# Side-chain replacements in a minibinder against FrpC

The starting design is a 66-residue minibinder that rests two helices and their connecting loop against the iron-regulated protein FrpC from Pseudomonas savastanoi.

Target sequence: MIHGGGGNDTFIFNAGYGYLEIDNAYSAGEAPILKFGVGITAASLTVTTTPSGNSLIITDGIEGDQVVLDYSLLYPNNGVKQIQFSDGSNMTDSQLIDLIGINSHENVVDHVS

Starting binder sequence: SPLDRFPPGPAGRAEYEAAYRENLAYLRSLRARGILSDEQARSNAAEFVRRIRARDPDFEPKESLN

This is the structural model for those sequences.
Amino acid sequence: MIHGGGGNDTFIFNAGYGYLEIDNAYSAGEAPILKFGVGITAASLTVTTTPSGNSLIITDGIEGDQVVLDYSLLYPNNGVKQIQFSDGSNMTDSQLIDLIGINSHENVVDHVS
Amino acid sequence: SPLDRFPPGPAGRAEYEAAYRENLAYLRSLRARGILSDEQARSNAAEFVRRIRARDPDFEPKESLN
Repeated sequence: MIHGGGGNDTFIFNAGYGYLEIDNAYSAGEAPILKFGVGITAASLTVTTTPSGNSLIITDGIEGDQVVLDYSLLYPNNGVKQIQFSDGSNMTDSQLIDLIGINSHENVVDHVS
Repeated sequence: SPLDRFPPGPAGRAEYEAAYRENLAYLRSLRARGILSDEQARSNAAEFVRRIRARDPDFEPKESLN
């Protein structure tokens, strides 16, 4: 687990790291970054919530890899503001959150018939 | 916790009320986007009140999630 002290920190997650939990409250105007290493793309990511619905869980398709962004669905400025990938592309926190609807809701709302 | 910068008890109440209002706006946005169910949004709002009350035990929310 990593506790951020606020500010514009950059957290690094490389393929095969295993478990990373980020508990980071930041101020409006700050933009902490989660940077994914080589081999992880936006298409690799699955985003779900904890059972409570108050935190984000990010997986990259590699067994054992998991990033938890604590309380990012409870508080507006918790976790990170931006996701970066090794190819130079990026994703906002809002875009990351929108991946929940694609992955979780597709499994739940997809009816047989 | 984003609440830790505010004074405990009634001295921080104005800040807790403002933080609660901002939290409700965030949760309403997440619900409107389909990210949280109604139940999850209500649970998160209740959890936020519990966290405020750990700092200000007599806090009473003036607004509901609805």

All structures and binding effects here are computed rather than measured, so they may be mistaken.

The binder gathers around the target's Tyr71 to Pro76, a stretch containing a short helix. Binder helix 1 contributes Asn23, Tyr26, Leu30 and Arg33, and helix 2 contributes Asn44, Phe48 and Arg51. Binder Pro2, Ile35 and Leu36 reach the target from loops.

Each mutant is built from and compared with the reference, the best design so far. Residues belong to the binder unless assigned to the target.

## G34M and N44S

What happens with methionine at loop position 34 and serine at 44 in helix 2?

The pair is predicted to diminish binding, and the reference stays. Asn44 hydrogen-bonds to the target backbone at Gly53 and Leu73, whereas the shorter serine bonds only to target Asn54. That lost bridge is a plausible cause. Position 34 has no lasting contact either way, though removing glycine could strain the loop.

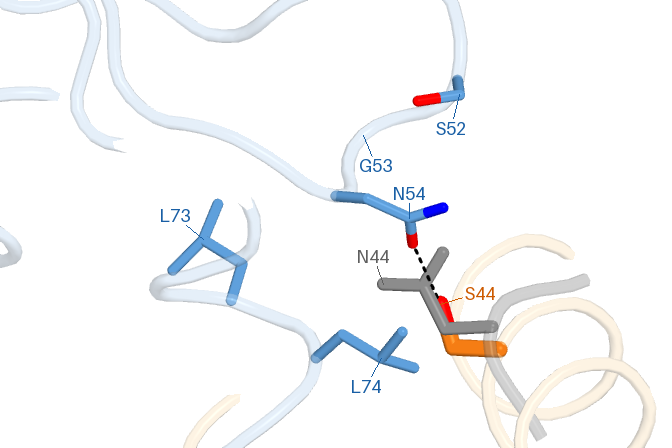
N44S near target Gly53, Asn54 and Leu73, with the old side chain gray, the new one orange and target residues blue. Only one of the repeated predictions is pictured each time, with dashes for its possible hydrogen bonds; the description keeps to bonds found in a majority of the models.

## P2F and Y20R

How does a mutant fare with phenylalanine near the N-terminus and arginine in helix 1?

It ranks better and becomes the reference. Like proline, Phe2 lies against target Tyr75, while position 20 stays off the interface. Glu22 now hydrogen-bonds to that tyrosine, and both Glu22 and Asn23 pack against it. A snugger enclosure of the ring may help, but neither replacement can be credited alone.

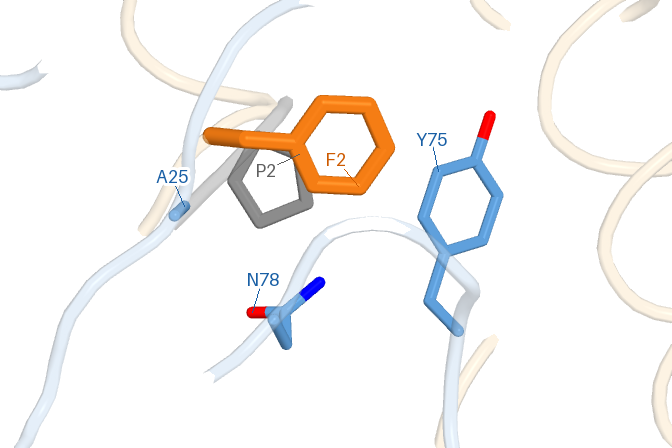
P2F with target Ala25, Tyr75 and Asn78.

## N23Q and R51Y

What follows from a longer amide in helix 1 and a tyrosine in helix 2?

The predicted effect is positive, and both replacements are carried forward. Gln23 preserves asparagine's hydrogen bond to the backbone of target Leu74. Arg51 touches that leucine in the reference, whereas Tyr51 packs against and hydrogen-bonds to target Tyr71, a suitable partner for a ring with a hydroxyl. Phe2 also reaches target Tyr71 and Leu74, and Glu47 bonds to target Asn54.

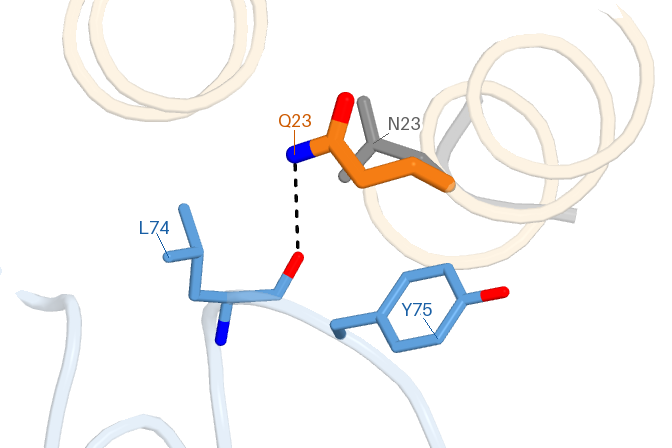
N23Q beside target Leu74 and Tyr75.

## Q23P and Y26F

How do proline and phenylalanine fare at these helix 1 positions?

Predicted binding diminishes sharply, so neither is kept. Phe26 retains tyrosine's packing along target Leu73 to Pro76 but lacks the hydroxyl that bonds to the backbone of target Ser72. Pro23 gives up the bond to target Leu74 and may distort the helix. Packing alone seems insufficient here, although the two losses cannot be separated.

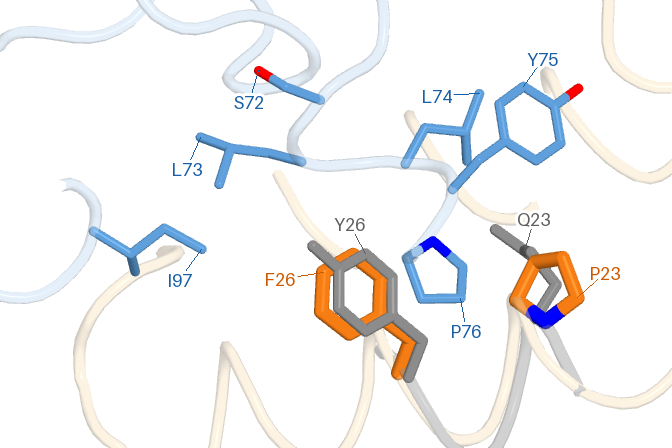
Y26F and Q23P along target Ser72 to Pro76.

## Y26R and N44L

What does arginine in helix 1 do together with leucine in helix 2?

This mutant ranks far worse and is dropped. Arg26 touches only target Leu73, losing tyrosine's broad coverage and its bond to target Ser72. Leu44 rests against target Gly53 and Asn54, but its side chain cannot hydrogen-bond. The binder shifts position, perhaps because both helices lose their hold on the target backbone.

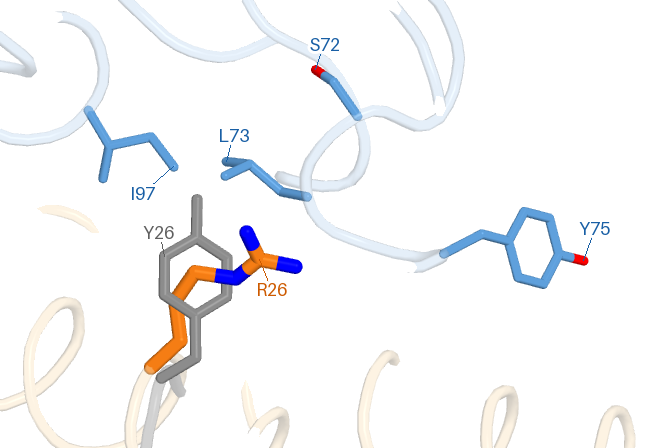
Y26R near target Ser72, Leu73 and Tyr75, with the old binder laid onto the new pose.

## Q23V and I35Y

What comes of valine in helix 1 and tyrosine in the connecting loop?

The predicted effect is strongly negative, leaving the reference in place. Val23 still touches target Tyr75 but, like proline, cannot bond to the backbone of target Leu74. Tyr35 keeps contact with target Ile97 and Ile100 while leaving Leu73. Arg33 also loses its bonds to target Ser94, possibly because the bulky ring disturbs its neighborhood.

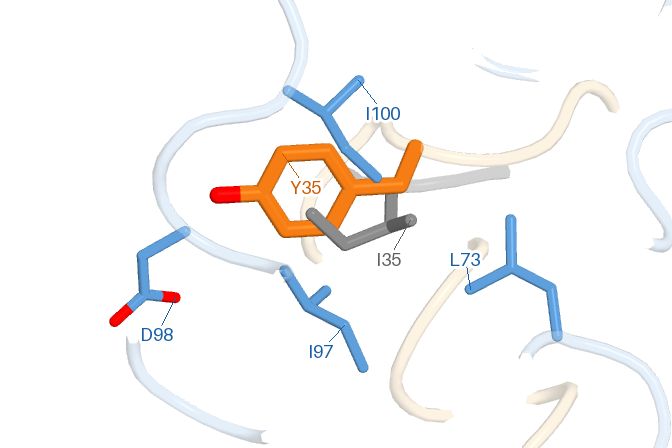
I35Y among target Leu73, Ile97, Asp98 and Ile100.

## E22D and L27I

Does it matter if helix 1 carries a shorter acid and an isomer of leucine?

Predicted binding is essentially unchanged, and the reference stays. Asp22 loses glutamate's hydrogen bond to target Tyr75 and only grazes that residue and target Pro76, suggesting the bond is dispensable. Position 27 merely brushes target Leu73 and Leu74 with either side chain.

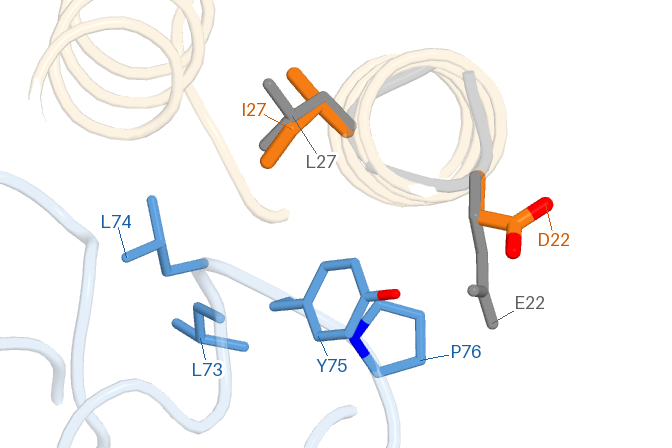
E22D and L27I near target Leu73 to Pro76.

## R33H and F48P

What is the effect of histidine in helix 1 and proline in helix 2?

They are predicted to diminish binding and are not retained. Arg33 hydrogen-bonds to target Ser94 and forms a salt bridge with target Asp98. Histidine, shorter and mostly uncharged, holds neither. Pro48 surrenders phenylalanine's packing on target Leu74 and Tyr75, only skimming the leucine, and may kink the helix. Either replacement could be responsible.

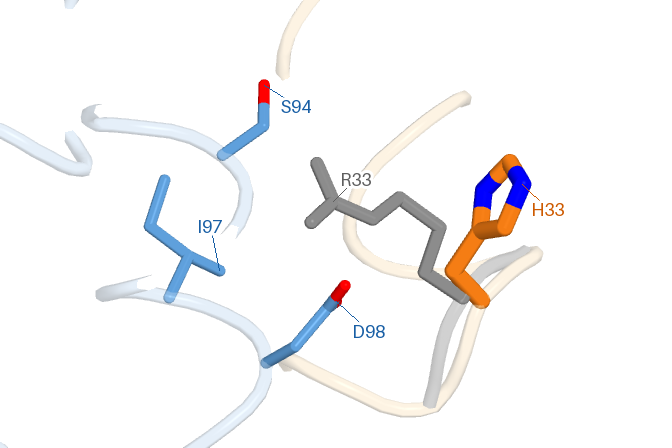
R33H with target Ser94, Ile97 and Asp98.

## R5V and F48V

How does valine serve in both the N-terminal loop and helix 2?

The mutant ranks worse, so the reference stands. Arg5 has only a glancing contact with target Tyr75 to lose. Val48 still meets target Leu74 but no longer Tyr75, and Tyr51 stops packing against target Tyr71. The smaller side chain at 48 is the likelier cause, since it covers less of this hydrophobic patch.

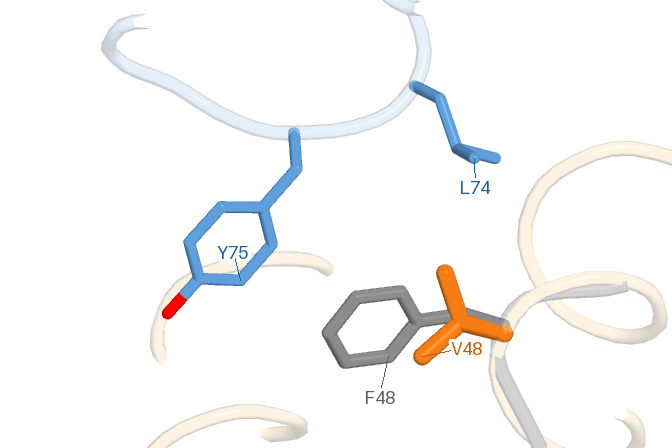
F48V beside target Leu74 and Tyr75.

## Y26Q and E47M

What results from glutamine in helix 1 and methionine in helix 2?

The pair is predicted to diminish binding greatly and is set aside. Gln26 bonds to the backbone of target Leu73 instead of Ser72 and loses the ring's packing. Met47 exchanges a hydrogen bond with target Asn54 for contact with target Leu74. A polar group at 26 seems a poor substitute for the whole tyrosine.

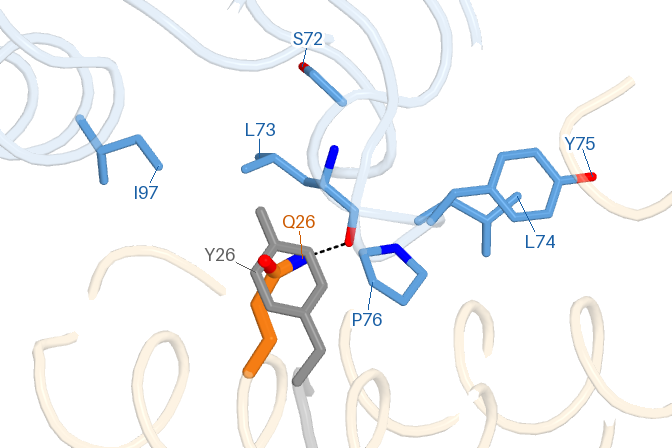
Y26Q along target Ser72 to Pro76.

## L36F and E39A

What happens with phenylalanine in the connecting loop and alanine in helix 2?

Together they are predicted to boost binding, making this the new reference. Leu36 lies against target Gly53, whereas Phe36 packs on target Leu73, a larger hydrophobic partner that Ile35 now leaves. Gln40 gains a bond to the backbone of target Ser52. Position 39 has no stable contact, though alanine may help by favoring the helix.

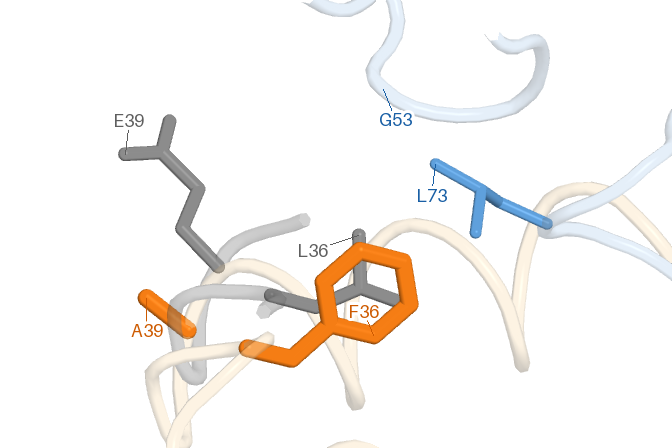
L36F and E39A with target Gly53 and Leu73.

## Y26I and I35M

How do isoleucine in helix 1 and methionine in the connecting loop compare?

They rank far worse, and the reference is unchanged. Ile26 abandons target Ser72 to Pro76 for target Ile97, while Met35 moves from that isoleucine to target Ile100 and Gly101. The whole binder sits differently, suggesting that hydrophobicity alone cannot do tyrosine's job of positioning it.

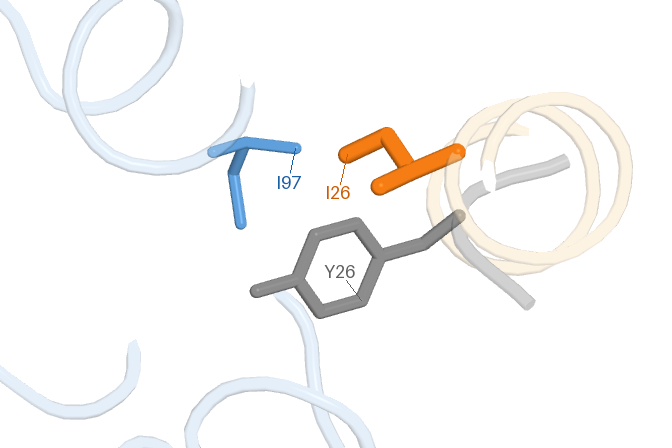
Y26I near target Ile97, with the old binder laid onto the new pose.

## A19S and L30A

What do serine and alanine do at these helix 1 sites?

The predicted effect is strongly negative, and both are discarded. In the reference, Ala19 touches target Tyr75, and Leu30 spans target Leu73 and Ile97. The mutant has no reliable placement, so its contacts cannot be read. Trimming leucine could leave a hydrophobic gap, and serine is more polar and less helix-friendly than alanine.

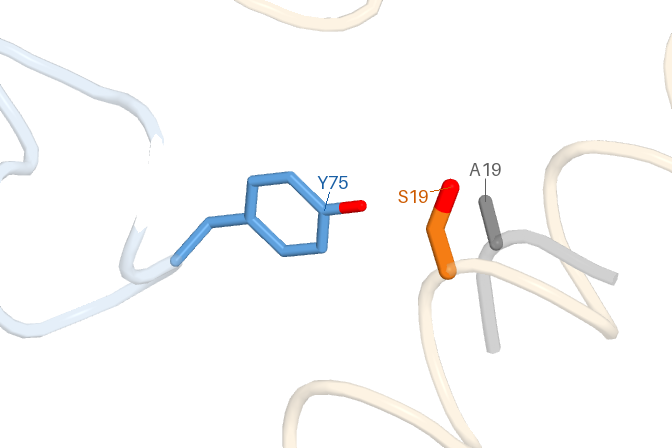
A19S with target Tyr75.

## E22R and Y51W

What follows a charge reversal in helix 1 and a larger ring in helix 2?

The ranking is about level, so the reference remains. Arg22 hydrogen-bonds to and packs against target Tyr75 as glutamate does, though it leaves target Pro76. Trp51 keeps the packing on target Tyr71 and Leu74 without tyrosine's hydrogen bond. Aromatic coverage may matter more here than the hydroxyl.

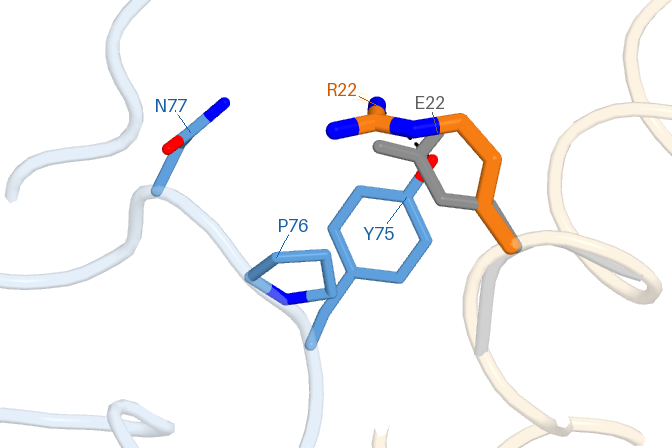
E22R near target Tyr75, Pro76 and Asn77.

## E22R and N44R

How does arginine at both 22 in helix 1 and 44 in helix 2 fare?

The predicted effect is negative, and the mutant is dropped. Arg22 behaves as it does alongside Trp51, which points toward position 44. Arg44 bonds to target Ser52, Gly53 and Asn54 but misses the backbone of target Leu73. Gln40 and Glu47 also lose contacts, perhaps crowded by the long side chain.

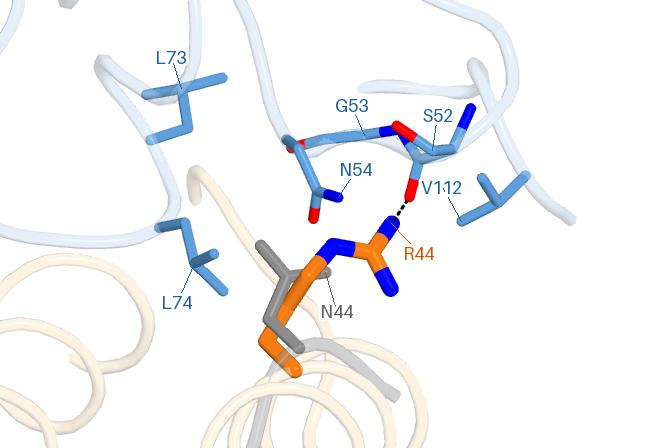
N44R among target Ser52, Gly53, Asn54, Leu73 and Leu74.

## I35P and F36Y

What comes of proline and tyrosine side by side in the connecting loop?

This mutant ranks far worse and is not kept. In the reference, Ile35 packs against target Ile97 and Phe36 against target Leu73. No dependable binding position emerges for the mutant, so explanations are tentative. Proline may reshape the loop, or the added hydroxyl may suit a nonpolar site poorly.

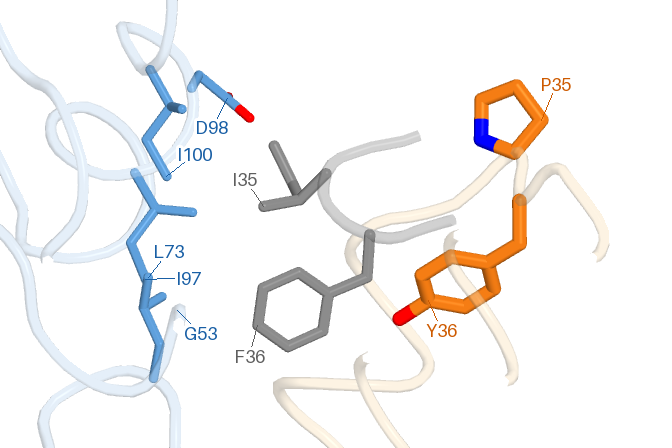
F36Y and I35P near target Leu73 and Ile97, with the mutant laid onto the earlier design's pose.

## E22L and Y26L

What happens with leucine at both of these helix 1 positions?

Predicted binding diminishes steeply, and the reference holds. Leu22 makes no lasting contact. Leu26 touches target Leu73 and Ile97 but loses the Ser72 bond and the packing on target Leu74 to Pro76. Because Asp22 is tolerated with little contact, the missing tyrosine is the stronger suspect.

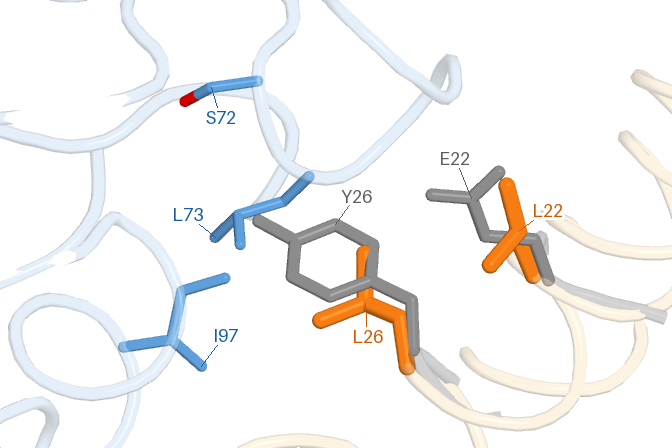
Y26L and E22L near target Ser72, Leu73 and Ile97, with the old binder laid onto the new pose.

## I35W and N44H

How do tryptophan in the connecting loop and histidine in helix 2 perform?

They rank much worse, and neither is adopted. Trp35 keeps target Ile97 and adds Ile100. His44 bonds to the backbone of target Gly53 but, like serine, leucine and arginine here, not to that of Leu73. That loss or tryptophan's bulk may contribute, though the contacts do not fully explain so large a drop.

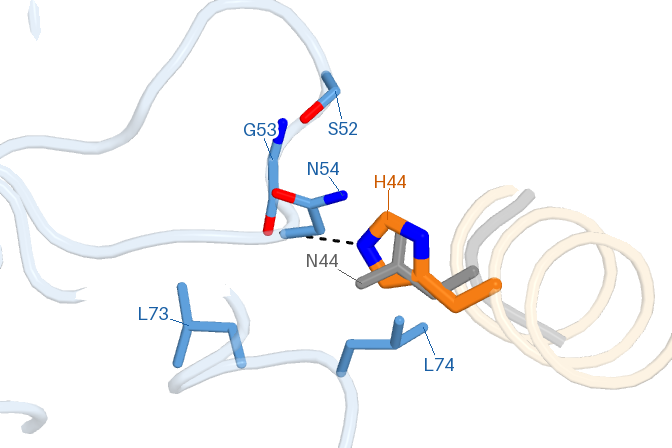
N44H among target Gly53, Asn54, Leu73 and Leu74.

## F2S and F48L

What results from serine near the N-terminus and leucine in helix 2?

The pair is predicted to diminish binding, so the reference stays. Ser2 leaves target Tyr71 and Leu74 and hydrogen-bonds to target Asp23 and Asn78. Leu48 keeps target Tyr75 but loses Leu74. The new polar contacts apparently do not make up for the lost aromatic packing.

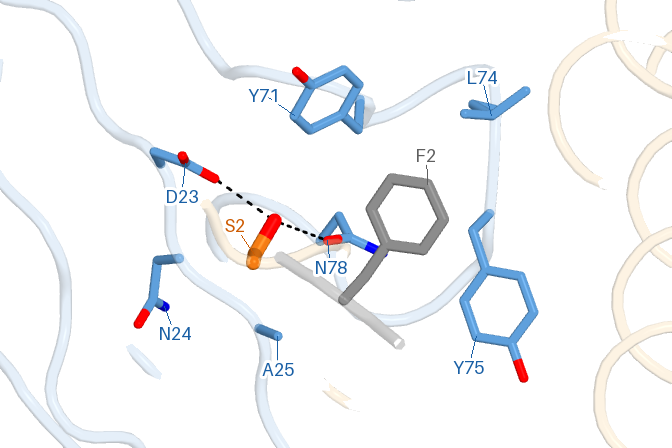
F2S with target Asp23, Tyr71, Leu74 and Asn78.

## The final design

The best design carries P2F, Y20R, N23Q, R51Y, L36F and E39A. It ranks far better than the start, and its interface is predicted with confidence.

Final binder sequence: SFLDRFPPGPAGRAEYEAARREQLAYLRSLRARGIFSDAQARSNAAEFVRYIRARDPDFEPKESLN

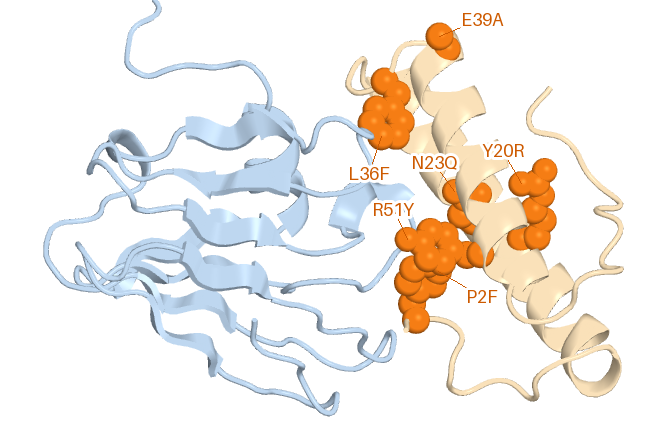
The final complex, with the target pale blue, the binder pale orange and side chains that differ from the start as orange spheres.

## What this target wants

The predictions favor a binder that covers target Tyr71 to Pro76 with nonpolar surface while hydrogen-bonding to the backbone there. Tyr26 does both, and every mutant lacking it ranks far worse. An amide is favored at 23 to reach target Leu74, and asparagine at 44 to bridge target Gly53 and Leu73. Because all replacements come in pairs, these assignments are inferences.

Aromatic side chains are favored at 2, 48 and 51 around target Tyr71, Leu74 and Tyr75. Leu30, Ile35 and Phe36 supply hydrophobic packing on target Leu73 and Ile97, with Arg33 reaching target Ser94 and Asp98. Position 22 appears to accept either charge.

The predictions argue against prolines at the interface, smaller side chains at 30 or 48, bulky rings at 35, and trading the backbone hydrogen bonds at 23, 26 or 44 for other contacts.